A proline sits in a loop between a helix and a strand of the target, a bacterial ribonuclease HI family protein, with an arginine close by on either side. The binder facing it is a 113-residue nanobody, numbered sequentially along its chain. Every structure and binding effect described here is computed, and none is measured.

Target: MRKLYLYTDGASLGNPGPAGIGIILKDEEGKVLKQLGEPIGVATNNEAEYQALLRGLEEAIRCGVEHLVWYTDSELLARQWQGKYTVRSPNLRVLFQKARQLASRIPRMEVYHQAREHNHAADRLARKAARRVQSAP

Starting nanobody: EVQLVESGGGVVQPGGSLRLSCVASRIIVSLSSMAWYRQTPGNQRDWLATIKSSGRLFYADSVKGRFTVSRDNAKNTVYLQMNSLRPEDTALYYCRDDDRDYWGQGTLVTVSS

This is the structural model for those sequences.
């Protein structure tokens, strides 16, 4: 059973503002299979967090994941994923539904909320990508 | 409070069949990723099967072709049909809501001649 670890973070420099995502995907031995930072234009913090999840799920699926362990420093996303918080925003609801559709292709998936300092690499990638949006002509 | 209550465990001969049930309260099983696990003494819980909210089904290689997960949304119940049972299937069987991380208390299955 192919088990992968996904670390995601979204950053927005204004909420809404210039935004970016960061993802890191690792195997069980800790080998980095994918590491990326990607600008996403103008978005809120929560939209950026969901976009990071969407991109991370796509990459995990491409790597043949069967058991995904997802780490996020967003309590809101973790709680919404767990069904403990309602997704009320129409924009977030669209992103949530897309994420659930992708996750339906993965046999086993878990989420853990962890502190930002344990998600530091994904956070750095997201903020760097957001700055690229801020600097674009 | 969310509760998952497994039932249907028992003693069965090798080659026999059992159907396990997991009745849920305070969640809707069709909106969750529901899964079955088993545990033998001194070991970690092993994943067996998942039914996603979409209805898509997944199985561990060890049970593929012998076990079938299903659900009855009107009864808010998830099932595990276990066929061609072997002594190594002897374990405590758990139902889990994988999205919310809720576990049932388990039902014991013993396969012995």
């Amino acid at each position: 059973m192919r088990k992968l670890y996904l670390y995601t973070d979204g950053a927005s420099l204004g909420n809404p503002g210039p935004a970016g995502i960061g993802i890191i995907l690792k195997d069980e031995e800790g080998k980095v299979l994918k590491q990326l930072g990607e600008p996403i234009g103008v978005a809120t913090n929560n939209e950026a967090e969901y976009q990071a999840l969407l991109r991370g799920l796509e990459e995990a699926i491409r790597c043949g994941v069967e058991h995904l362990v997802w780490y996020t420093d967003s309590e809101l996303l973790a709680r919404q994923w767990q069904g403990k918080y309602t997704v009320r925003s129409p924009n977030l609801r669209v992103l949530f539904q897309k994420a659930r559709q992708l996750a339906s292709r993965i046999p086993r998936m878990e989420v853990y909320h962890q502190a930002r300092e344990h998600n530091h690499a994904a956070d750095r990638l997201a903020r760097k990508a957001a700055r690229r949006v801020q600097s674009a002509p | 409070e969310v509760q998952l209550v497994e039932s249907g465990g028992g003693v069965v001969q090798p080659g026999g069949s059992l159907r396990l049930s997991c009745v849920a309260s305070r969640i809707i099983v069709s909106l969750s990723s529901m899964a079955w696990y088993r545990q033998t003494p001194g070991n970690q819980r092993d994943w067996l099967a998942t039914i996603k909210s979409s209805g898509r089904l997944f199985y561990a290689d060890s049970v593929k072709g012998r076990f079938t997960v299903s659900r009855d949304n009107a009864k808010n119940t998830v099932y595990l049909q276990m066929n061609s049972l072997r002594p190594e299937d002897t374990a405590l069987y758990y139902c889990r809501d994988d999205d919310r991380d809720y576990w049932g208390q388990g039902t014991l299955v013993t396969v012995s001649s």

That proline is the target's P107. The binder's W47 and F58 rest against it, while T50 and K52 hydrogen-bond to the backbone in and beside its loop. On the target's strand, R108 meets the binder's Y37, and E110 pairs with the binder's R96.

The first mutant is T50->S in CDR2, where the threonine hydrogen-bonds to the backbone of target P107. It would seem that the substitution lowers predicted affinity, and no reliable pose emerges. Serine keeps the hydroxyl but lacks the methyl group, which may help hold that hydroxyl in place. The starting design remains the running best.

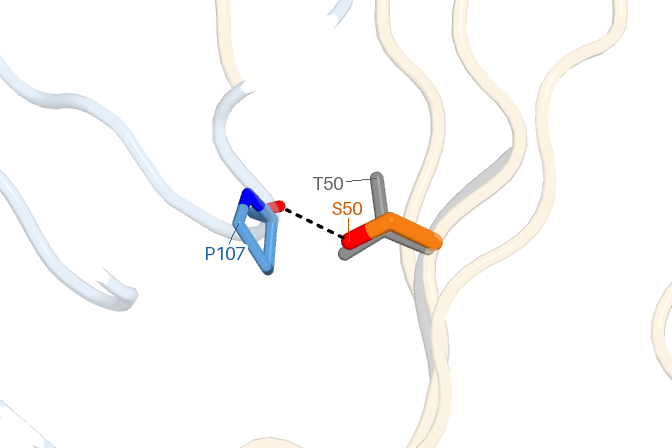
T50->S is shown beside target P107, with the old side chain gray, the new one orange and the target's residues blue. Dashes in these pictures mark polar contacts in a single prediction; a bond that most other predictions lack is treated as absent in the text.

The next mutant is S53->Y/F58->Y/Y102->P. In CDR2, S53 grazes target R100 and F58 lies against target R105, I106 and P107; in CDR3, Y102 brushes target K84. Predicted binding by this mutant trails that of the running best, and its placement is uncertain. Added bulk, a hydroxyl on the packing ring or a proline-stiffened backbone could each be responsible.

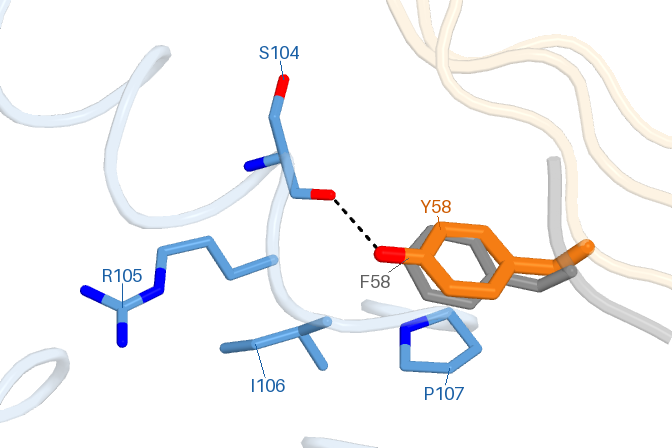
F58->Y is shown with target S104, R105, I106 and P107.

In L31->F/S54->V/D99->Y, the CDR1 leucine only skims target R100, the CDR2 serine skims target S104, and the CDR3 aspartate forms a salt bridge with target R100. The combination appears beneficial to predicted binding and becomes the running best. Y99 now packs against target W81, R100 and A103, F31 makes a backbone hydrogen bond to target R100, and the binder's K52 gains contact with P107. V54 remains peripheral. A broad ring may suit this helical surface better than a lone charge pair, although the credit cannot be divided among the substitutions.

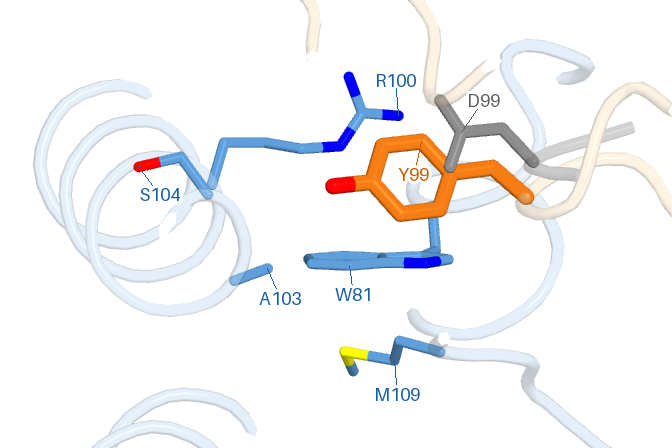
D99->Y is shown with target W81, R100, A103, S104 and M109.

D98->N alters a CDR3 aspartate that lightly touches the target from P107 through E110. It is a large loss for predicted binding, leaving no dependable model of the complex. Asparagine has nearly the same shape but no charge, so the carboxylate may complement target R108 or help organize CDR3. Such faint contacts do not settle which.

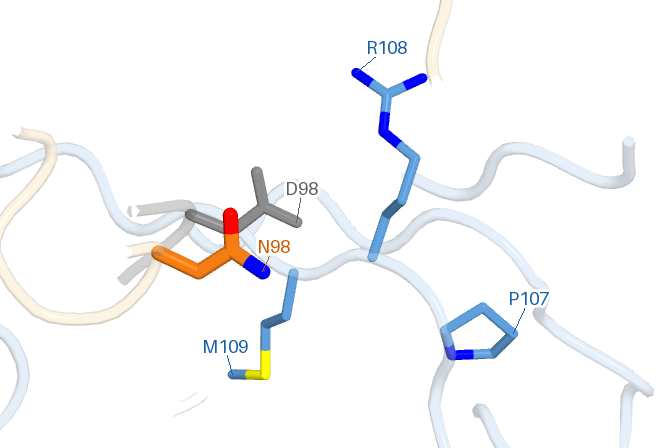
D98->N is shown with target P107, R108 and M109.

F58->H/D98->R/D101->E changes the ring lying on target R105 to P107, the same aspartate, and a CDR3 residue with no lasting target contact. Carrying these substitutions, the modelled complex appears far less stable than the running best, and its geometry is unresolved. A positive charge near target R108 and a more polar ring against the proline are both plausible causes.

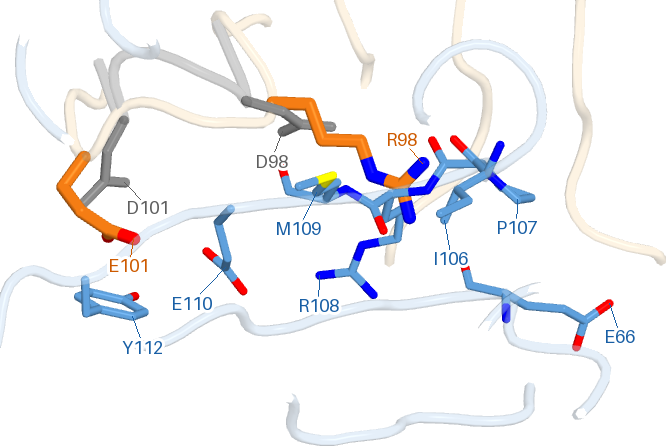
D98->R/D101->E is overlaid on the running best's pose, with target E66, I106, P107, R108, M109, E110 and Y112.

Y99->H replaces the tyrosine that covers target W81, R100 and A103. When it is introduced into the running best, predicted binding declines sharply. The histidine packs on target R100 and hydrogen-bonds to it, but no longer packs on W81 or A103, and the binder's F31 loses its backbone hydrogen bond. The smaller ring apparently cannot span the patch, and a new polar contact does not compensate.

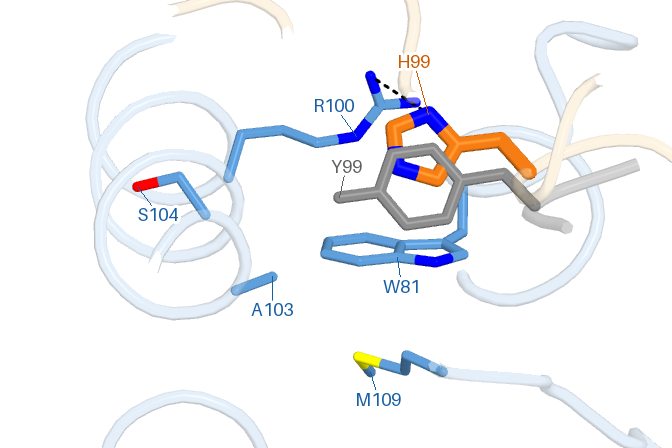
Y99->H is shown with target W81, R100, A103, S104 and M109.

Y99->F removes only the hydroxyl from that same tyrosine. It would seem that this leaves predicted affinity much lower, with no convincing pose. A six-membered ring alone is evidently insufficient. The hydroxyl may add useful reach or polarity, but it has no identified hydrogen-bond partner, so the contacts leave the size of the effect unexplained.

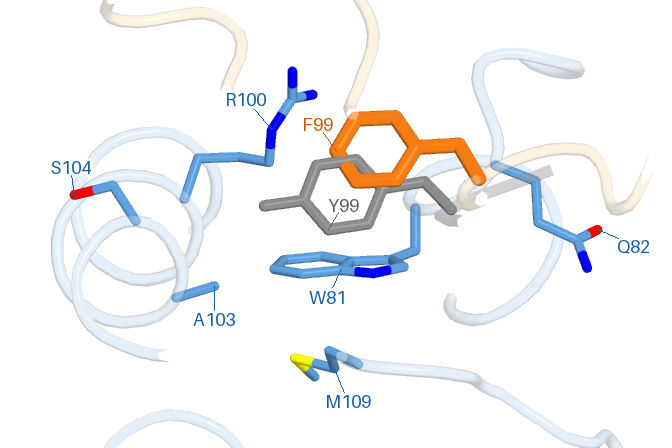
Y99->F is shown with target W81, Q82, R100, A103, S104 and M109.

K52->Y/R56->F/L57->T reworks CDR2. K52 hydrogen-bonds to the backbone of target A103 and I106 and lies against S104 and P107, R56 hydrogen-bonds to target S104, and L57 has no persistent contact. Computed binding by this mutant falls far behind that of the running best, and it cannot be placed with confidence. The end of a helix exposes carbonyl oxygens, which aromatic side chains probably serve less well than flexible, positively charged donors.

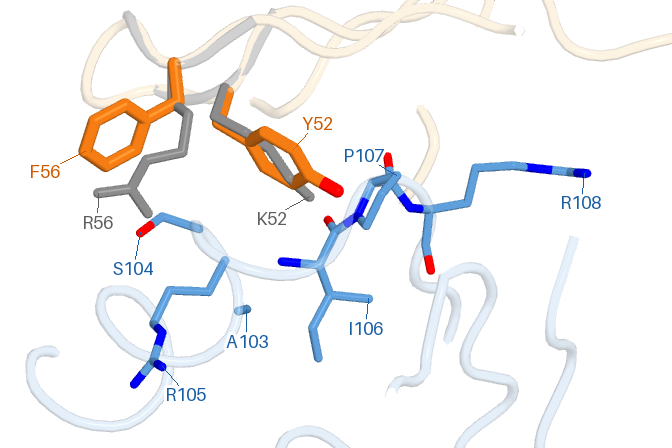
K52->Y/R56->F is overlaid on the running best's pose, with target A103, S104, R105, I106, P107 and R108.

K52->R keeps the positive charge of the lysine that reaches the backbone of target A103 and I106. The substitution appears strongly detrimental to predicted binding, and no trustworthy pose is found. Charge is therefore unlikely to be the whole requirement. The compact ammonium group of lysine may fit between the carbonyls where a broad, flat guanidinium group does not.

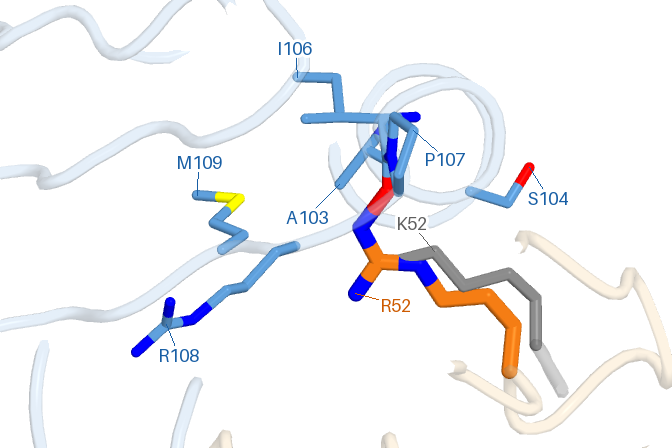
K52->R is shown with target A103, S104, I106, P107, R108 and M109.

S33->W/R56->H/R96->L touches all three CDRs. S33 grazes target P107, R56 hydrogen-bonds to target S104, and R96 forms a salt bridge with target E110 while lying near the like charge of R108. The set is a large loss for predicted binding and yields no settled arrangement. Leucine would relieve that repulsion but forfeit the salt bridge, and tryptophan may crowd the proline. Neither effect is isolated from the change at position 56.

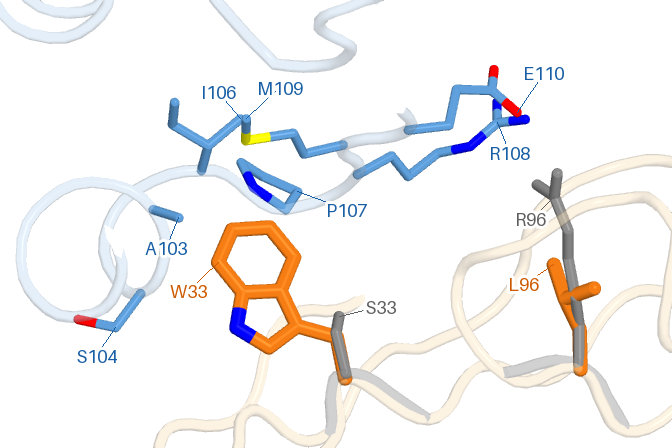
S33->W/R96->L is overlaid on the running best's pose, with target A103, S104, I106, P107, R108, M109 and E110.

F58->I/D98->M/D101->E again replaces the phenylalanine on target R105 to P107, the aspartate at the edge of the strand, and the aspartate that stays clear of the target. With these substitutions, the computed complex appears much less stable than the running best, and its pose is doubtful. Isoleucine lacks a flat face to lay against proline, but the charge removed at position 98 could equally account for the result.

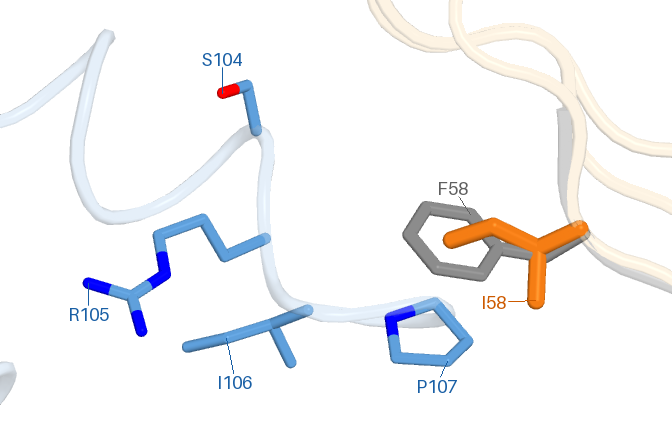
F58->I is overlaid on the running best's pose, with target S104, R105, I106 and P107.

I28->T changes a CDR1 residue that makes no sustained contact with the target. When it enters the running best, predicted binding improves, and the substitution is carried forward. Threonine makes no sustained contact either, so the interface offers no explanation. A more polar side chain may simply suit this part of the loop.

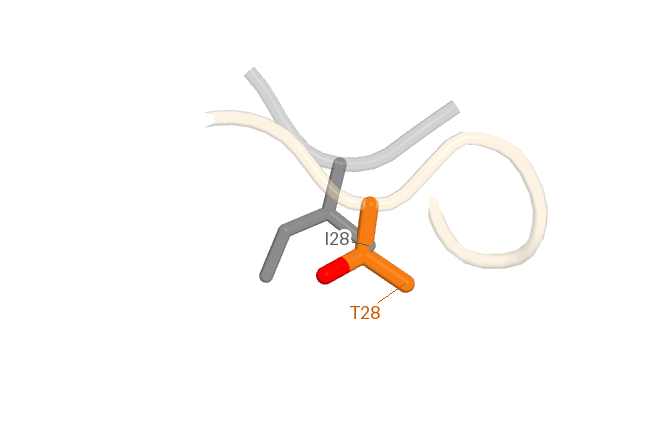
I28->T is shown, with no target residue near enough to be drawn.

D98->L/Y99->M/R100->N rewrites consecutive CDR3 positions. D98 brushes target P107 to M109, Y99 covers target W81, R100 and A103, and the binder's own R100 rests on target Q82. It would seem that the mutant has far lower predicted affinity, and no clear binding mode remains. Losing the aspartate and tyrosine probably contributes, given the earlier single substitutions, so little can be concluded about the asparagine.

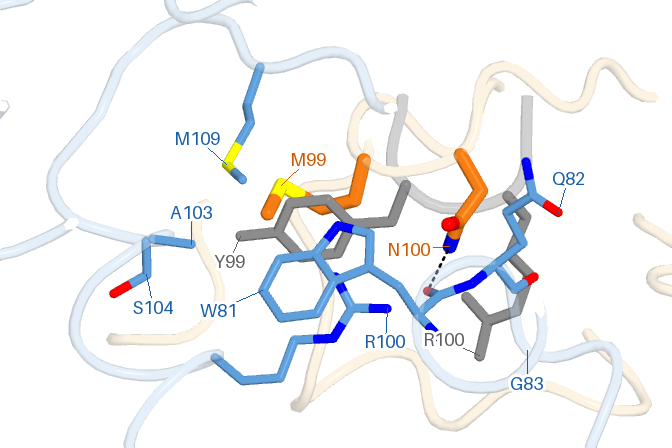
Y99->M/R100->N is shown with target W81, Q82, G83, R100, A103, S104 and M109.

Y102->D replaces the CDR3 tyrosine that just reaches target K84. Predicted binding by this mutant surpasses that of the running best, which it now replaces. The aspartate forms no steady contact, even with that lysine. Instead, the binder's F31 gains packing against target G83, F96 and R100, while K52 loses its packing on P107. The benefit may come from a small shift in how the nanobody sits, or from added negative charge near a basic surface.

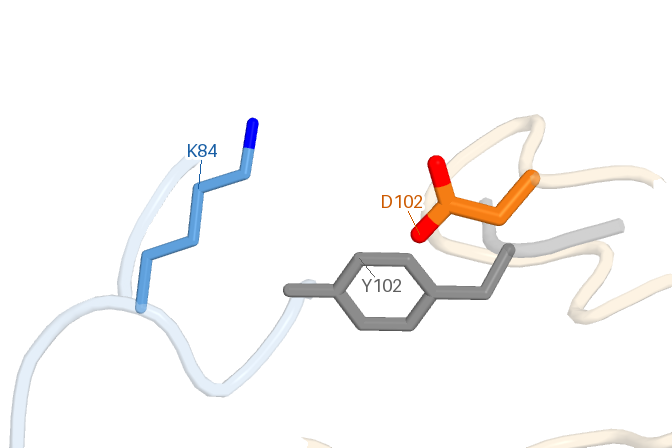
Y102->D is shown with target K84.

F31->W/D98->M/Y99->E alters that newly packed phenylalanine, the aspartate now grazing target M109 and E110, and the tyrosine, which now packs on target W81, R100 and M109 and makes a backbone hydrogen bond to Q82. The combination appears detrimental to predicted binding. W31 keeps the old contacts and adds target Q82, M98 packs on target R108, and the binder's R56 and R96 no longer sit close to like charges. E99, however, only skims target W81, Q82, R100 and V111. The lost tyrosine packing, perhaps with the lost aspartate, probably outweighs these gains.

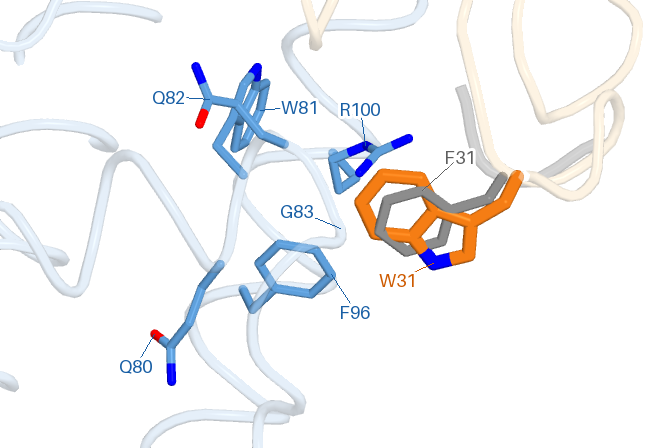
F31->W is shown with target Q80, W81, Q82, G83, F96 and R100.

D98->L exchanges the aspartate beside target M109 and E110 for a hydrophobic side chain of similar shape. It is a large loss for predicted binding, with no credible pose. Like asparagine, leucine keeps the branching and removes the charge, which again suggests that the carboxylate matters more than its sparse contacts imply.

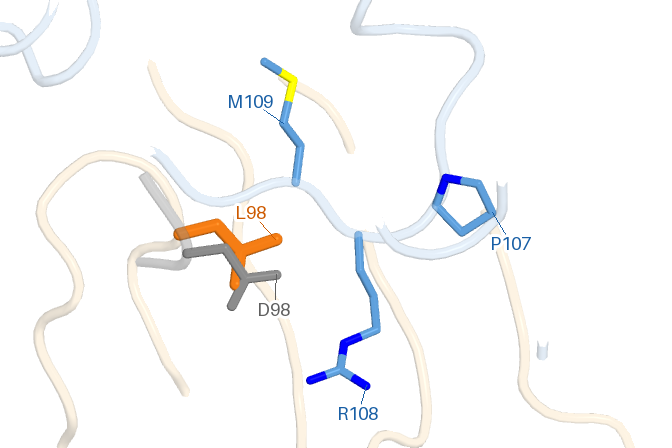
D98->L is overlaid on the running best's pose, with target P107, R108 and M109.

The best design overall carries I28->T/L31->F/S54->V/D99->Y/Y102->D. It is predicted to bind far better than the starting nanobody, and its interface is modelled with confidence.

Final nanobody: EVQLVESGGGVVQPGGSLRLSCVASRITVSFSSMAWYRQTPGNQRDWLATIKSVGRLFYADSVKGRFTVSRDNAKNTVYLQMNSLRPEDTALYYCRDDYRDDWGQGTLVTVSS

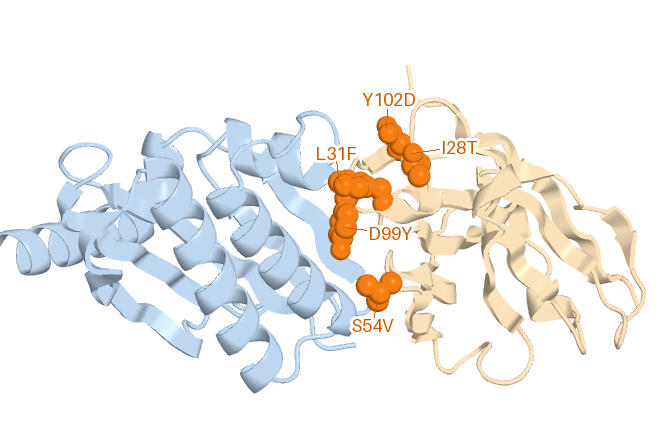
The whole final complex is shown with the target pale blue, the binder pale orange and the side chains that differ from the start as orange spheres.

For this target, the predictions favor aromatic packing on its helical face and closely fitted polar contacts along its proline loop. Binder position 99 does best as tyrosine, against target W81, R100 and M109, with phenylalanine at 31 covering G83, F96 and R100. The loop backbone prefers threonine at binder position 50 and lysine at 52, and position 98 prefers aspartate despite touching little.

The binder's Y37, W47 and F58 enclose target P107 and R108, its R96 pairs with E110, and its R100 holds Q82. These are worth retaining, although none was tested alone. Away from direct contact, the predictions favor threonine at 28 and aspartate at 102. They argue against removing the charge at 98, and against assuming that a similar side chain will serve at 50, 52 or 99.